Substitutions in a minibinder against ribosome maturation factor RimM

The binder covered a surface near the C-terminus of RimM from Actinomycetota, where hydrophobic side chains on strands and a short helix were bordered by loops and acidic residues. The starting design was a helical minibinder of 63 residues. All structures and binding outcomes were computed, and none was measured.

Target sequence: MPAAYKNIARVVRPHGTKGEVLVAPLRGLPLLLSRGMKVHLTPPALKRERVSTVEAVSPVPEGARVRFSCSRNLDEAESLARCYVLANCDDFELGALDAAFDELIGRSVVDERHGEIGVIGEVMETPANDVWVVGSGAYGEVLIPVIADVVEAIPSEGPIPVRLMDGLLNL

Starting binder sequence: MTADEEFDELRERYGEGFTDEQFEELRERFREAHAQLVAGGMTADRARIVLEALVLLANRRAR

The two are predicted to dock like this:
């Protein structure tokens, strides 16, 4: 079976003159890059992807400063701007609540007491936690905070089980 | 902190773009949501998460 690659980040812009770039994890994912990883860099304007190795990772508040083996100077770093960074799923682990926002859109949500709640139409970031906007169900629009008491884990496929508190369905 | 005081903080942060009428409707909805979440047993910190999302969502829809 060929290795499964997953989009985990985006190159934002160059940093410095020696080939580093600022990389931001996709919204909903932590920083998953580490030194030694083989990655595919897929530029949106170009249809050719590049294979590269992560040579250094330095975390910053916006994500990380990363040096890819294919990028040794400013010109090469500029060529990577807006690329997506794809990594082999075998090379990283996701926490129970780690999911890219785009992968959450369209997922069904089921509550143990109330059954089917609806479908995630939007994920909102707040300073404290993410909130799912769930609709298209019998309860209208439901705001679900992504906290351990409510969402224990996000399965890779199928409905997402939640444990809604009293009051959440009546907003 | 009261529901109105909490709403005023969120209004200051996220309230750009509302008319006065939209703002008063949102304040009323906020009070109701706050009361329902607290009556359901939610802590203030967790209620704030949901209430902040309610305000942010209303802001996006007002544009």
């Amino acid at each position: 079976m060929p290795a499964a690659y997953k989009n985990i980040a985006r190159v934002v812009r160059p940093h410095g003159t020696k080939g580093e770039v600022l990389v931001a994890p996709l919204r909903g994912l932590p920083l998953l890059l580490s030194r030694g990883m083989k990655v595919h860099l897929t530029p949106p304007a170009l249809k050719r992807e590049r294979v590269s190795t992560v040579e250094a990772v330095s975390p910053v508040p916006e994500g990380a400063r990363v040096r890819f083996s294919c990028s040794r100077n400013l010109d090469e770093a500029e060529s990577l701007a807006r690329c997506y960074v794809l990594a082999n799923c075998d090379d990283f682990e996701l926490g129970a609540l780690d999911a890219a926002f785009d992968e959450l859109i369209g997922r069904s949500v089921v509550d143990e007491r109330h059954g089917e709640i609806g479908v995630i139409g939007e994920v909102m970031e707040t300073p404290a936690n993410d909130v799912w906007v769930v609709g298209s169900g019998a309860y209208g629009e439901v705001l679900i905070p992504v906290i351990a008491d409510v969402v224990e884990a996000i399965p890779s496929e199928g409905p997402i089980p939640v444990r809604l508190m009293d009051g959440l369905l009546n907003l | 902190m009261t529901a109105d005081e909490e709403f005023d903080e969120l209004r200051e942060r996220y309230g750009e773009g509302f008319t006065d009428e939209q703002f008063e409707e949102l304040r009323e909805r906020f009070r109701e949501a706050h009361a329902q979440l607290v009556a359901g047993g939610m802590t203030a910190d967790r209620a704030r998460i949901v209430l902040e999302a309610l305000v942010l969502l209303a802001n996006r829809r007002a544009r």

Substituted residues belong to the binder. Each design was compared with the baseline, the best design up to that point.

1. Q36->P replaced a helix 2 glutamine that lay against target N170. Predicted binding dropped. No reliable pose emerged, possibly because proline, lacking a backbone amide hydrogen, disrupted the helix.

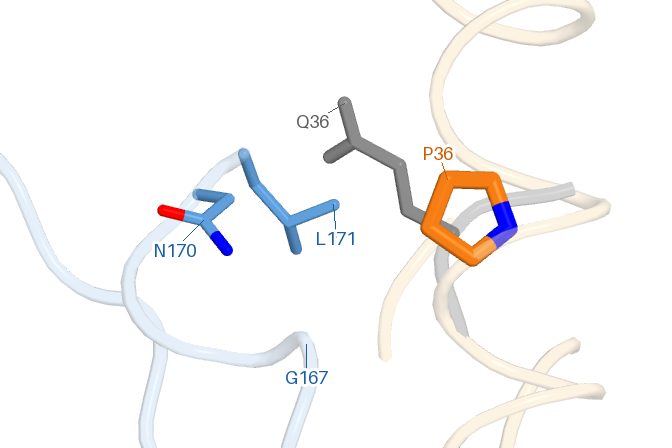
Q36->P overlaid on the earlier pose near target G167, N170 and L171, with the old side chain gray, the new one orange and target residues blue. Dashes in these pictures mark polar contacts in a single prediction; the description keeps to bonds found in a majority of the models.

2. R61->E reversed the charge of a helix 3 residue that formed a salt bridge with target E141. The model suggested that this hindered recognition. The binder could not be placed with confidence, plausibly because an attraction had become a repulsion.

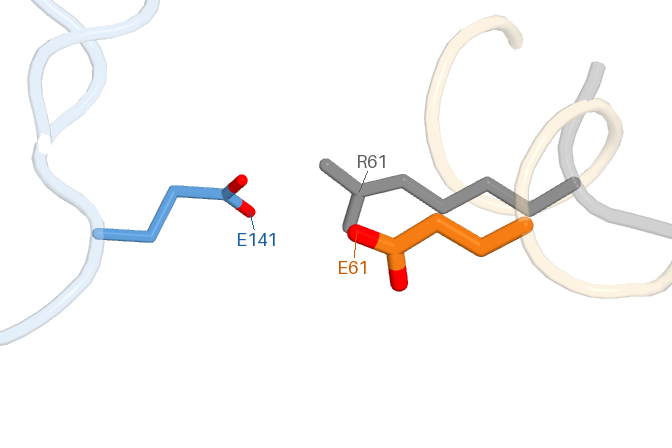
R61->E overlaid on the earlier pose near target E141.

3. R60->K altered a helix 3 arginine that paired with target E122 and rested on M124. The variant was predicted to bind less strongly. Its pose was uncertain although the charge was retained, suggesting that arginine's reach or flat guanidinium group mattered.

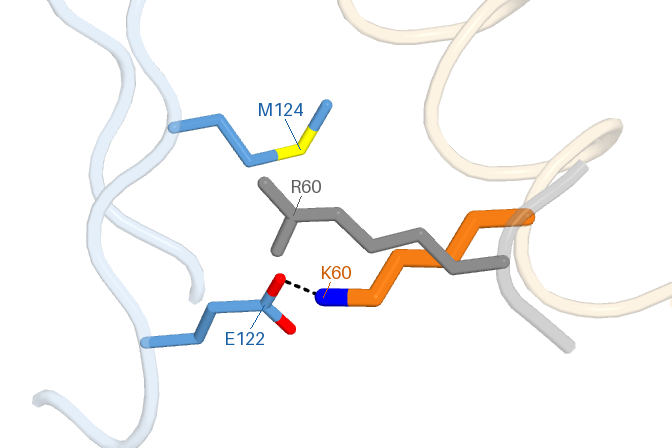
R60->K near target E122 and M124.

4. R61->I put a hydrophobic residue in place of the partner of target E141. The model flagged it as probably looser than the baseline. Again no dependable pose was found. Both replacements of R61 removed the positive charge, so the lost salt bridge was the simplest shared explanation.

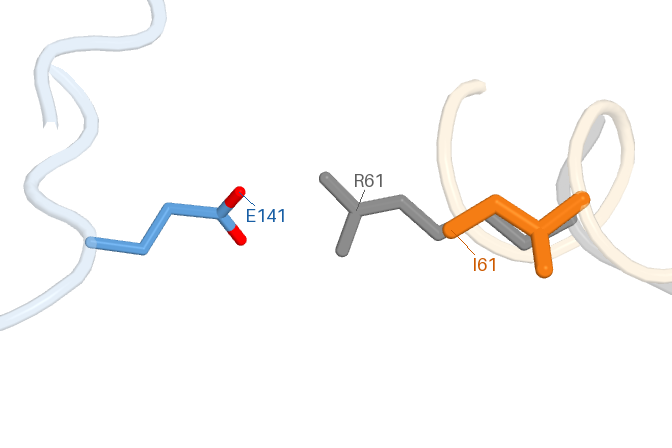
R61->I overlaid on the earlier pose near target E141.

5. E6->L changed a helix 1 residue with no persistent target contact. The predicted consequence was strengthened binding, and this design became the baseline. L6 also stayed clear of the target, but binder L57 gained contact with target V133 while binder E52 lost T126. Leucine favors helices and may have helped indirectly through the binder's fold.

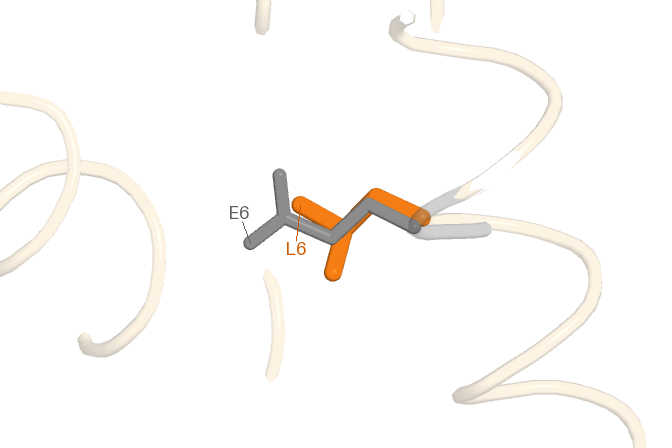
E6->L, with no target residue close enough to be drawn.

6. L54->E introduced a charge at a helix 3 position that only grazed target L143. This binder was expected to bind far more loosely. No reliable pose was obtained. A carboxylate may have been costly beside the hydrophobic patch, or the leucine may have supported the binder's own core.

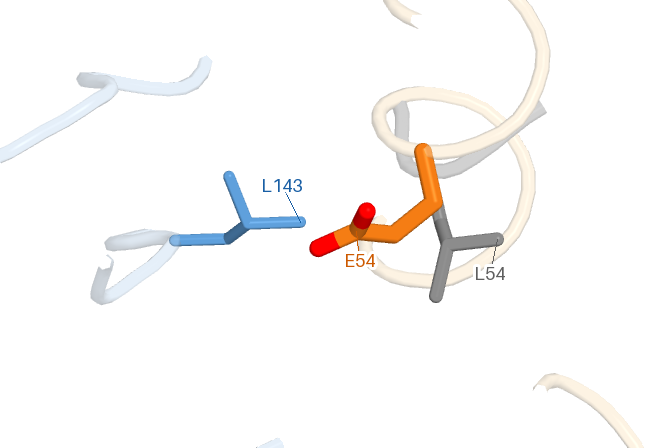
L54->E overlaid on the earlier pose near target L143.

7. L10->F enlarged another helix 1 residue lacking steady contact with the target. Modelled binding rose, and the substitution joined L6 in the baseline. F10 remained off the interface, but binder Q36 gained a hydrogen bond to the backbone of target G167, and binder R60 came near the like-charged target R27. The ring may have adjusted packing between the binder's helices.

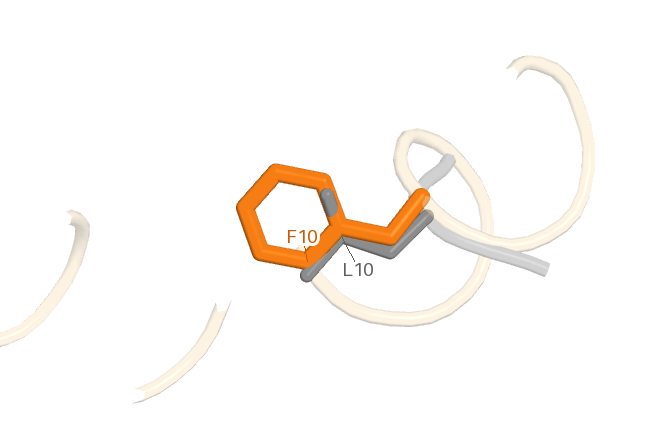
L10->F, with no target residue close enough to be drawn.

8. A33->I added bulk to a helix 2 residue that lightly touched target L171. The model suggested that recognition was severely hindered. The pose became uncertain, perhaps because a branched side chain did not fit the space left for alanine.

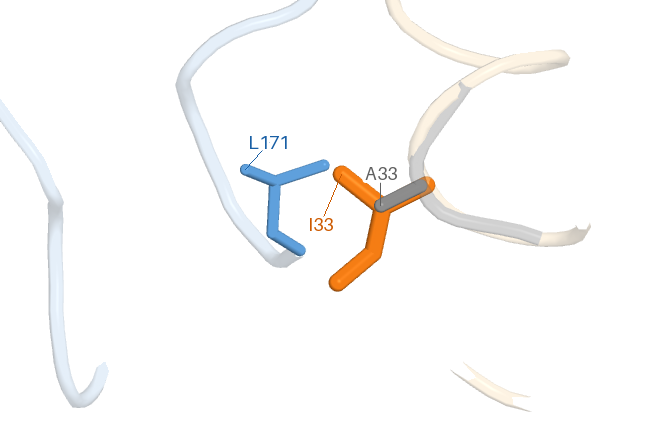
A33->I overlaid on the earlier pose near target L171.

9. E52->D shortened a helix 3 side chain that lay against target P127. The variant was predicted to bind much less strongly. It had no dependable pose despite keeping its charge. Aspartate's shorter reach and poorer helix propensity could both have contributed.

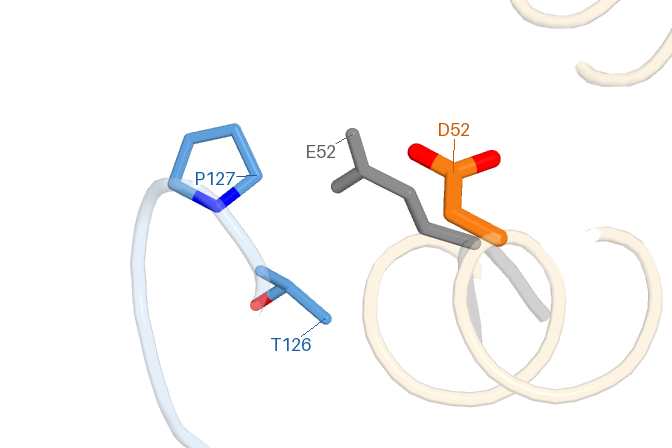
E52->D overlaid on the earlier pose near target T126 and P127.

10. G40->I placed a side chain where helix 2 just brushed target G167. The model flagged it as probably far looser than the baseline. I40 pressed against G167, while binder Q36 lost its hydrogen bonds to the backbone of G167 and L169, and binder L37 lost L168. The added bulk probably pushed the surfaces apart.

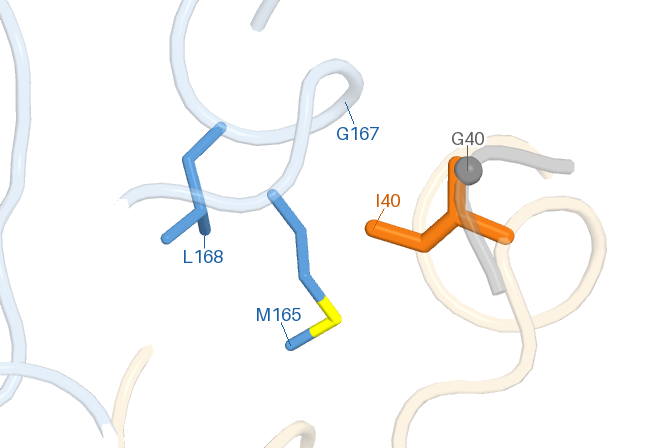
G40->I near target M165, G167 and L168.

11. Q36->M removed an amide that now hydrogen-bonded to the backbone of target G167 and L169, on a side chain that also packed against G167 and L171. The computed consequence was greatly weakened binding. M36 lay against N170 and L171 without those bonds. A long nonpolar side chain may have been poorly suited to this exposed stretch of backbone.

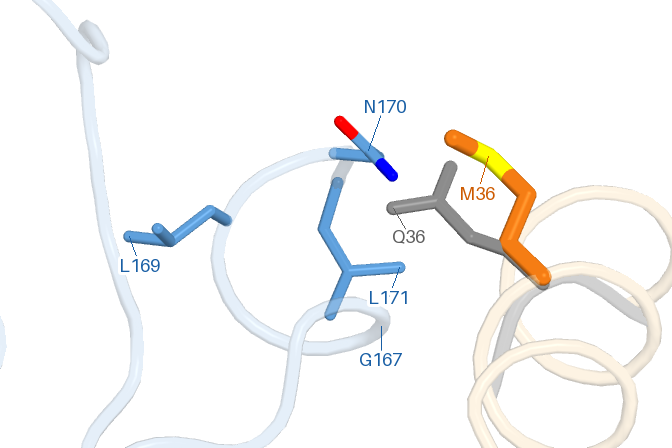
Q36->M near target G167, L169, N170 and L171.

12. L37->M exchanged a helix 2 leucine that nestled against target L168 and L171. This binder was predicted to bind more loosely. M37 only skimmed G167, L168 and L171, suggesting that an unbranched, flexible chain filled the site less well.

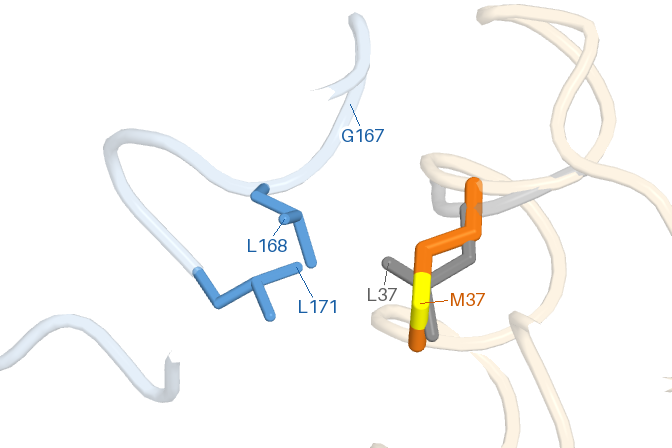
L37->M near target G167, L168 and L171.

13. A53->Q lengthened a helix 3 residue that sat on target V131. Binding dropped in the model. The pose shifted, and Q53 met P145 and L168 instead. Binder M42 gained target D166 and binder I49 gained I147 and M165, but Q36 lost its backbone hydrogen bonds and its contact with L171. Glutamine was probably too large and polar for the original fit.

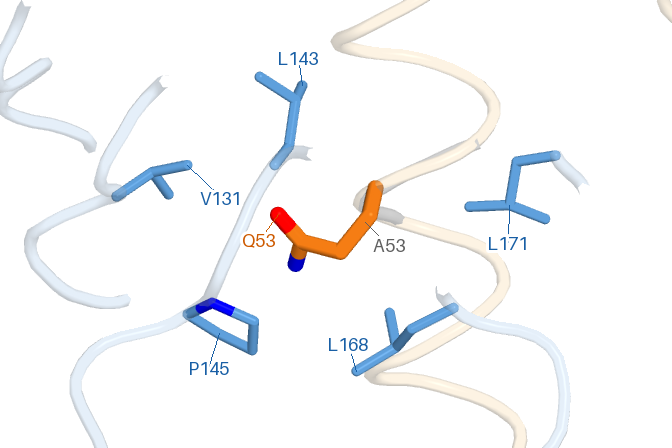
A53->Q near target V131, L143, P145, L168 and L171, with the old binder overlaid on the new pose.

14. L37->F brought an aromatic ring to the position facing target L168 and L171. The model suggested a large loss of recognition. F37 packed against both and against G167, but binder Q36 lost L171. Together with the methionine result, this implied that the site favored leucine's shape over hydrophobicity alone.

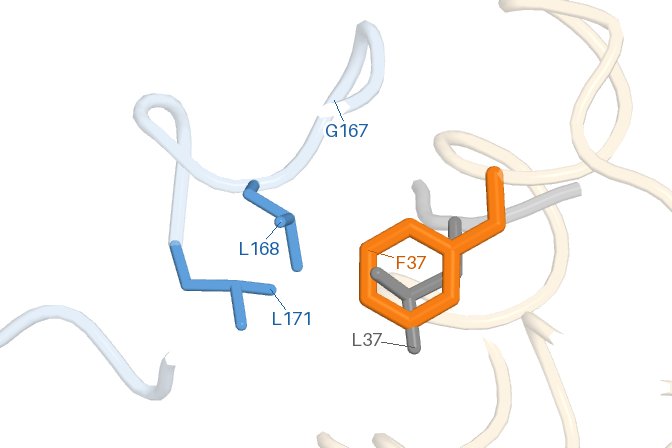
L37->F near target G167, L168 and L171.

15. G40->S added a small polar side chain at the glancing contact with target G167. The variant was predicted to bind about as strongly, and the baseline was unchanged. S40 lightly touched D166 and G167, and binder L37 lost L168. The gap apparently had room for serine, though not for isoleucine.

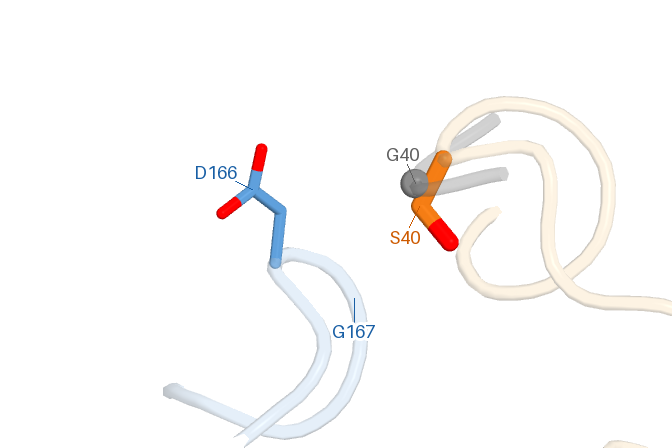
G40->S near target D166 and G167.

16. I49->V trimmed a helix 3 residue that packed against target N129. The model flagged it as probably much looser than the baseline. V49 still touched N129, but binder Q36 gave up its backbone hydrogen bonds and L171 contact and moved against N170. The local contacts did not explain so large an effect.

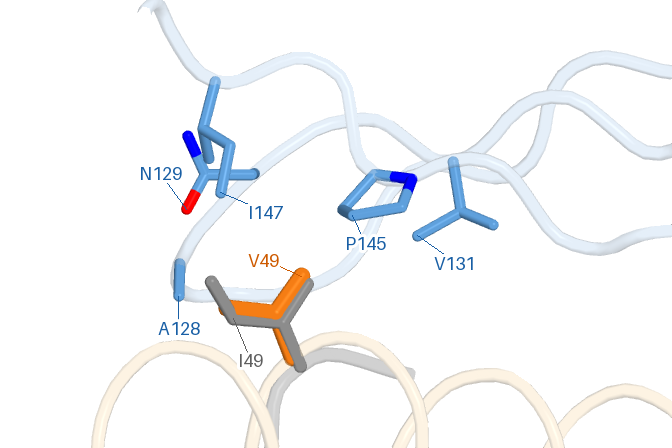
I49->V near target A128, N129, V131, P145 and I147.

17. R46->Q neutralized a helix 3 residue that lay against target I147 and D149 and formed a salt bridge with the latter. The predicted consequence was stronger binding, and the substitution entered the baseline. Q46 kept the I147 contact and hydrogen-bonded to D149. Binder I49 gained target A128, while binder R60 lost packing against E122 but kept its salt bridge. The shorter side chain may have let this end of the helix sit closer.

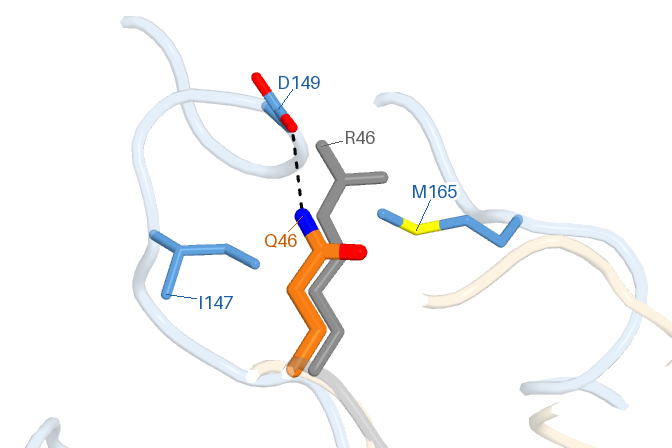
R46->Q near target I147, D149 and M165.

18. Q36->T shortened the residue that bonded to the backbone of target G167 and L169 and touched L171. This binder was expected to bind much like the baseline, which was retained. T36 packed against G167, N170 and L171 without the hydrogen bonds, binder L37 gained G167, and binder I49 lost A128. The bonds therefore seemed dispensable when a compact polar residue packed in their place.

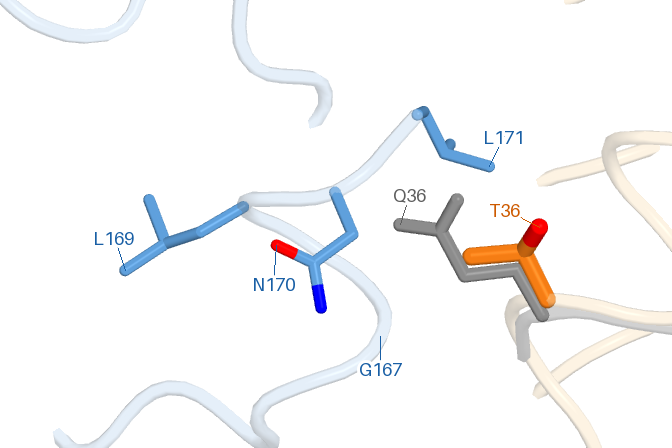
Q36->T near target G167, L169, N170 and L171.

19. L57->D put an acid in place of a helix 3 leucine resting on target M124 and V133. Predicted binding fell sharply. D57 kept M124, lost V133 and lay near the like-charged E141, while binder R60 lost M124. Lost hydrophobic packing and charge repulsion probably acted together.

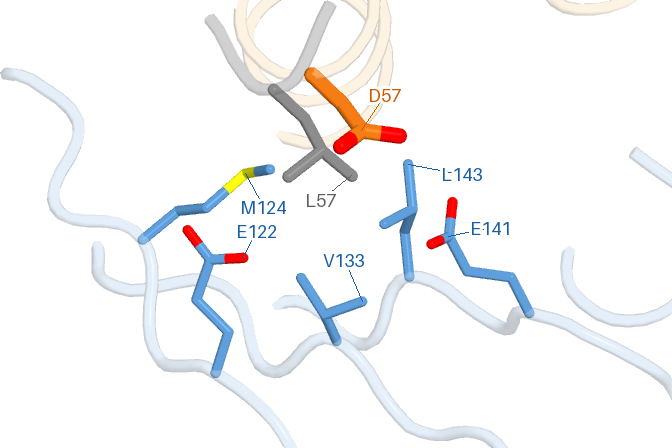
L57->D near target E122, M124, V133, E141 and L143.

The best design overall was design 17, carrying E6->L + L10->F + R46->Q. It was predicted to bind far better than the starting design, with a confidently modelled interface.

Final binder sequence: MTADELFDEFRERYGEGFTDEQFEELRERFREAHAQLVAGGMTADQARIVLEALVLLANRRAR

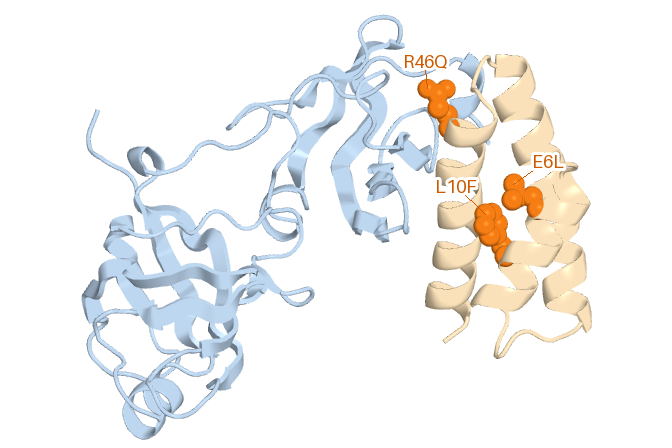
The final complex, with the target pale blue, the binder pale orange and side chains that differ from the start as orange spheres.

The predictions favored a closely fitted hydrophobic center. On the binder, this meant leucine at 37 against target L168 and L171, leucine at 57 on M124 and V133, alanine at 53 over V131, and isoleucine at 49 beside A128 and N129. Binder M42 and V50 also covered this patch but were never varied.

At the rim, the model preferred arginines at binder positions 60 and 61 for target E122 and E141, glutamate at 52 against P127, and neutral glutamine at 46 for D149. Position 36 accepted glutamine or threonine beside the target's C-terminal residues. Away from the interface, leucine at 6 and phenylalanine at 10 each improved predicted binding.

The predictions argued against bulk at binder positions 33, 40 and 53, acids at 54, 57 and 61, and proline or methionine at 36. Even conservative exchanges at 37, 49, 52 and 60 were disfavored, suggesting that this surface required the right side-chain shape as well as the right charge or hydrophobicity.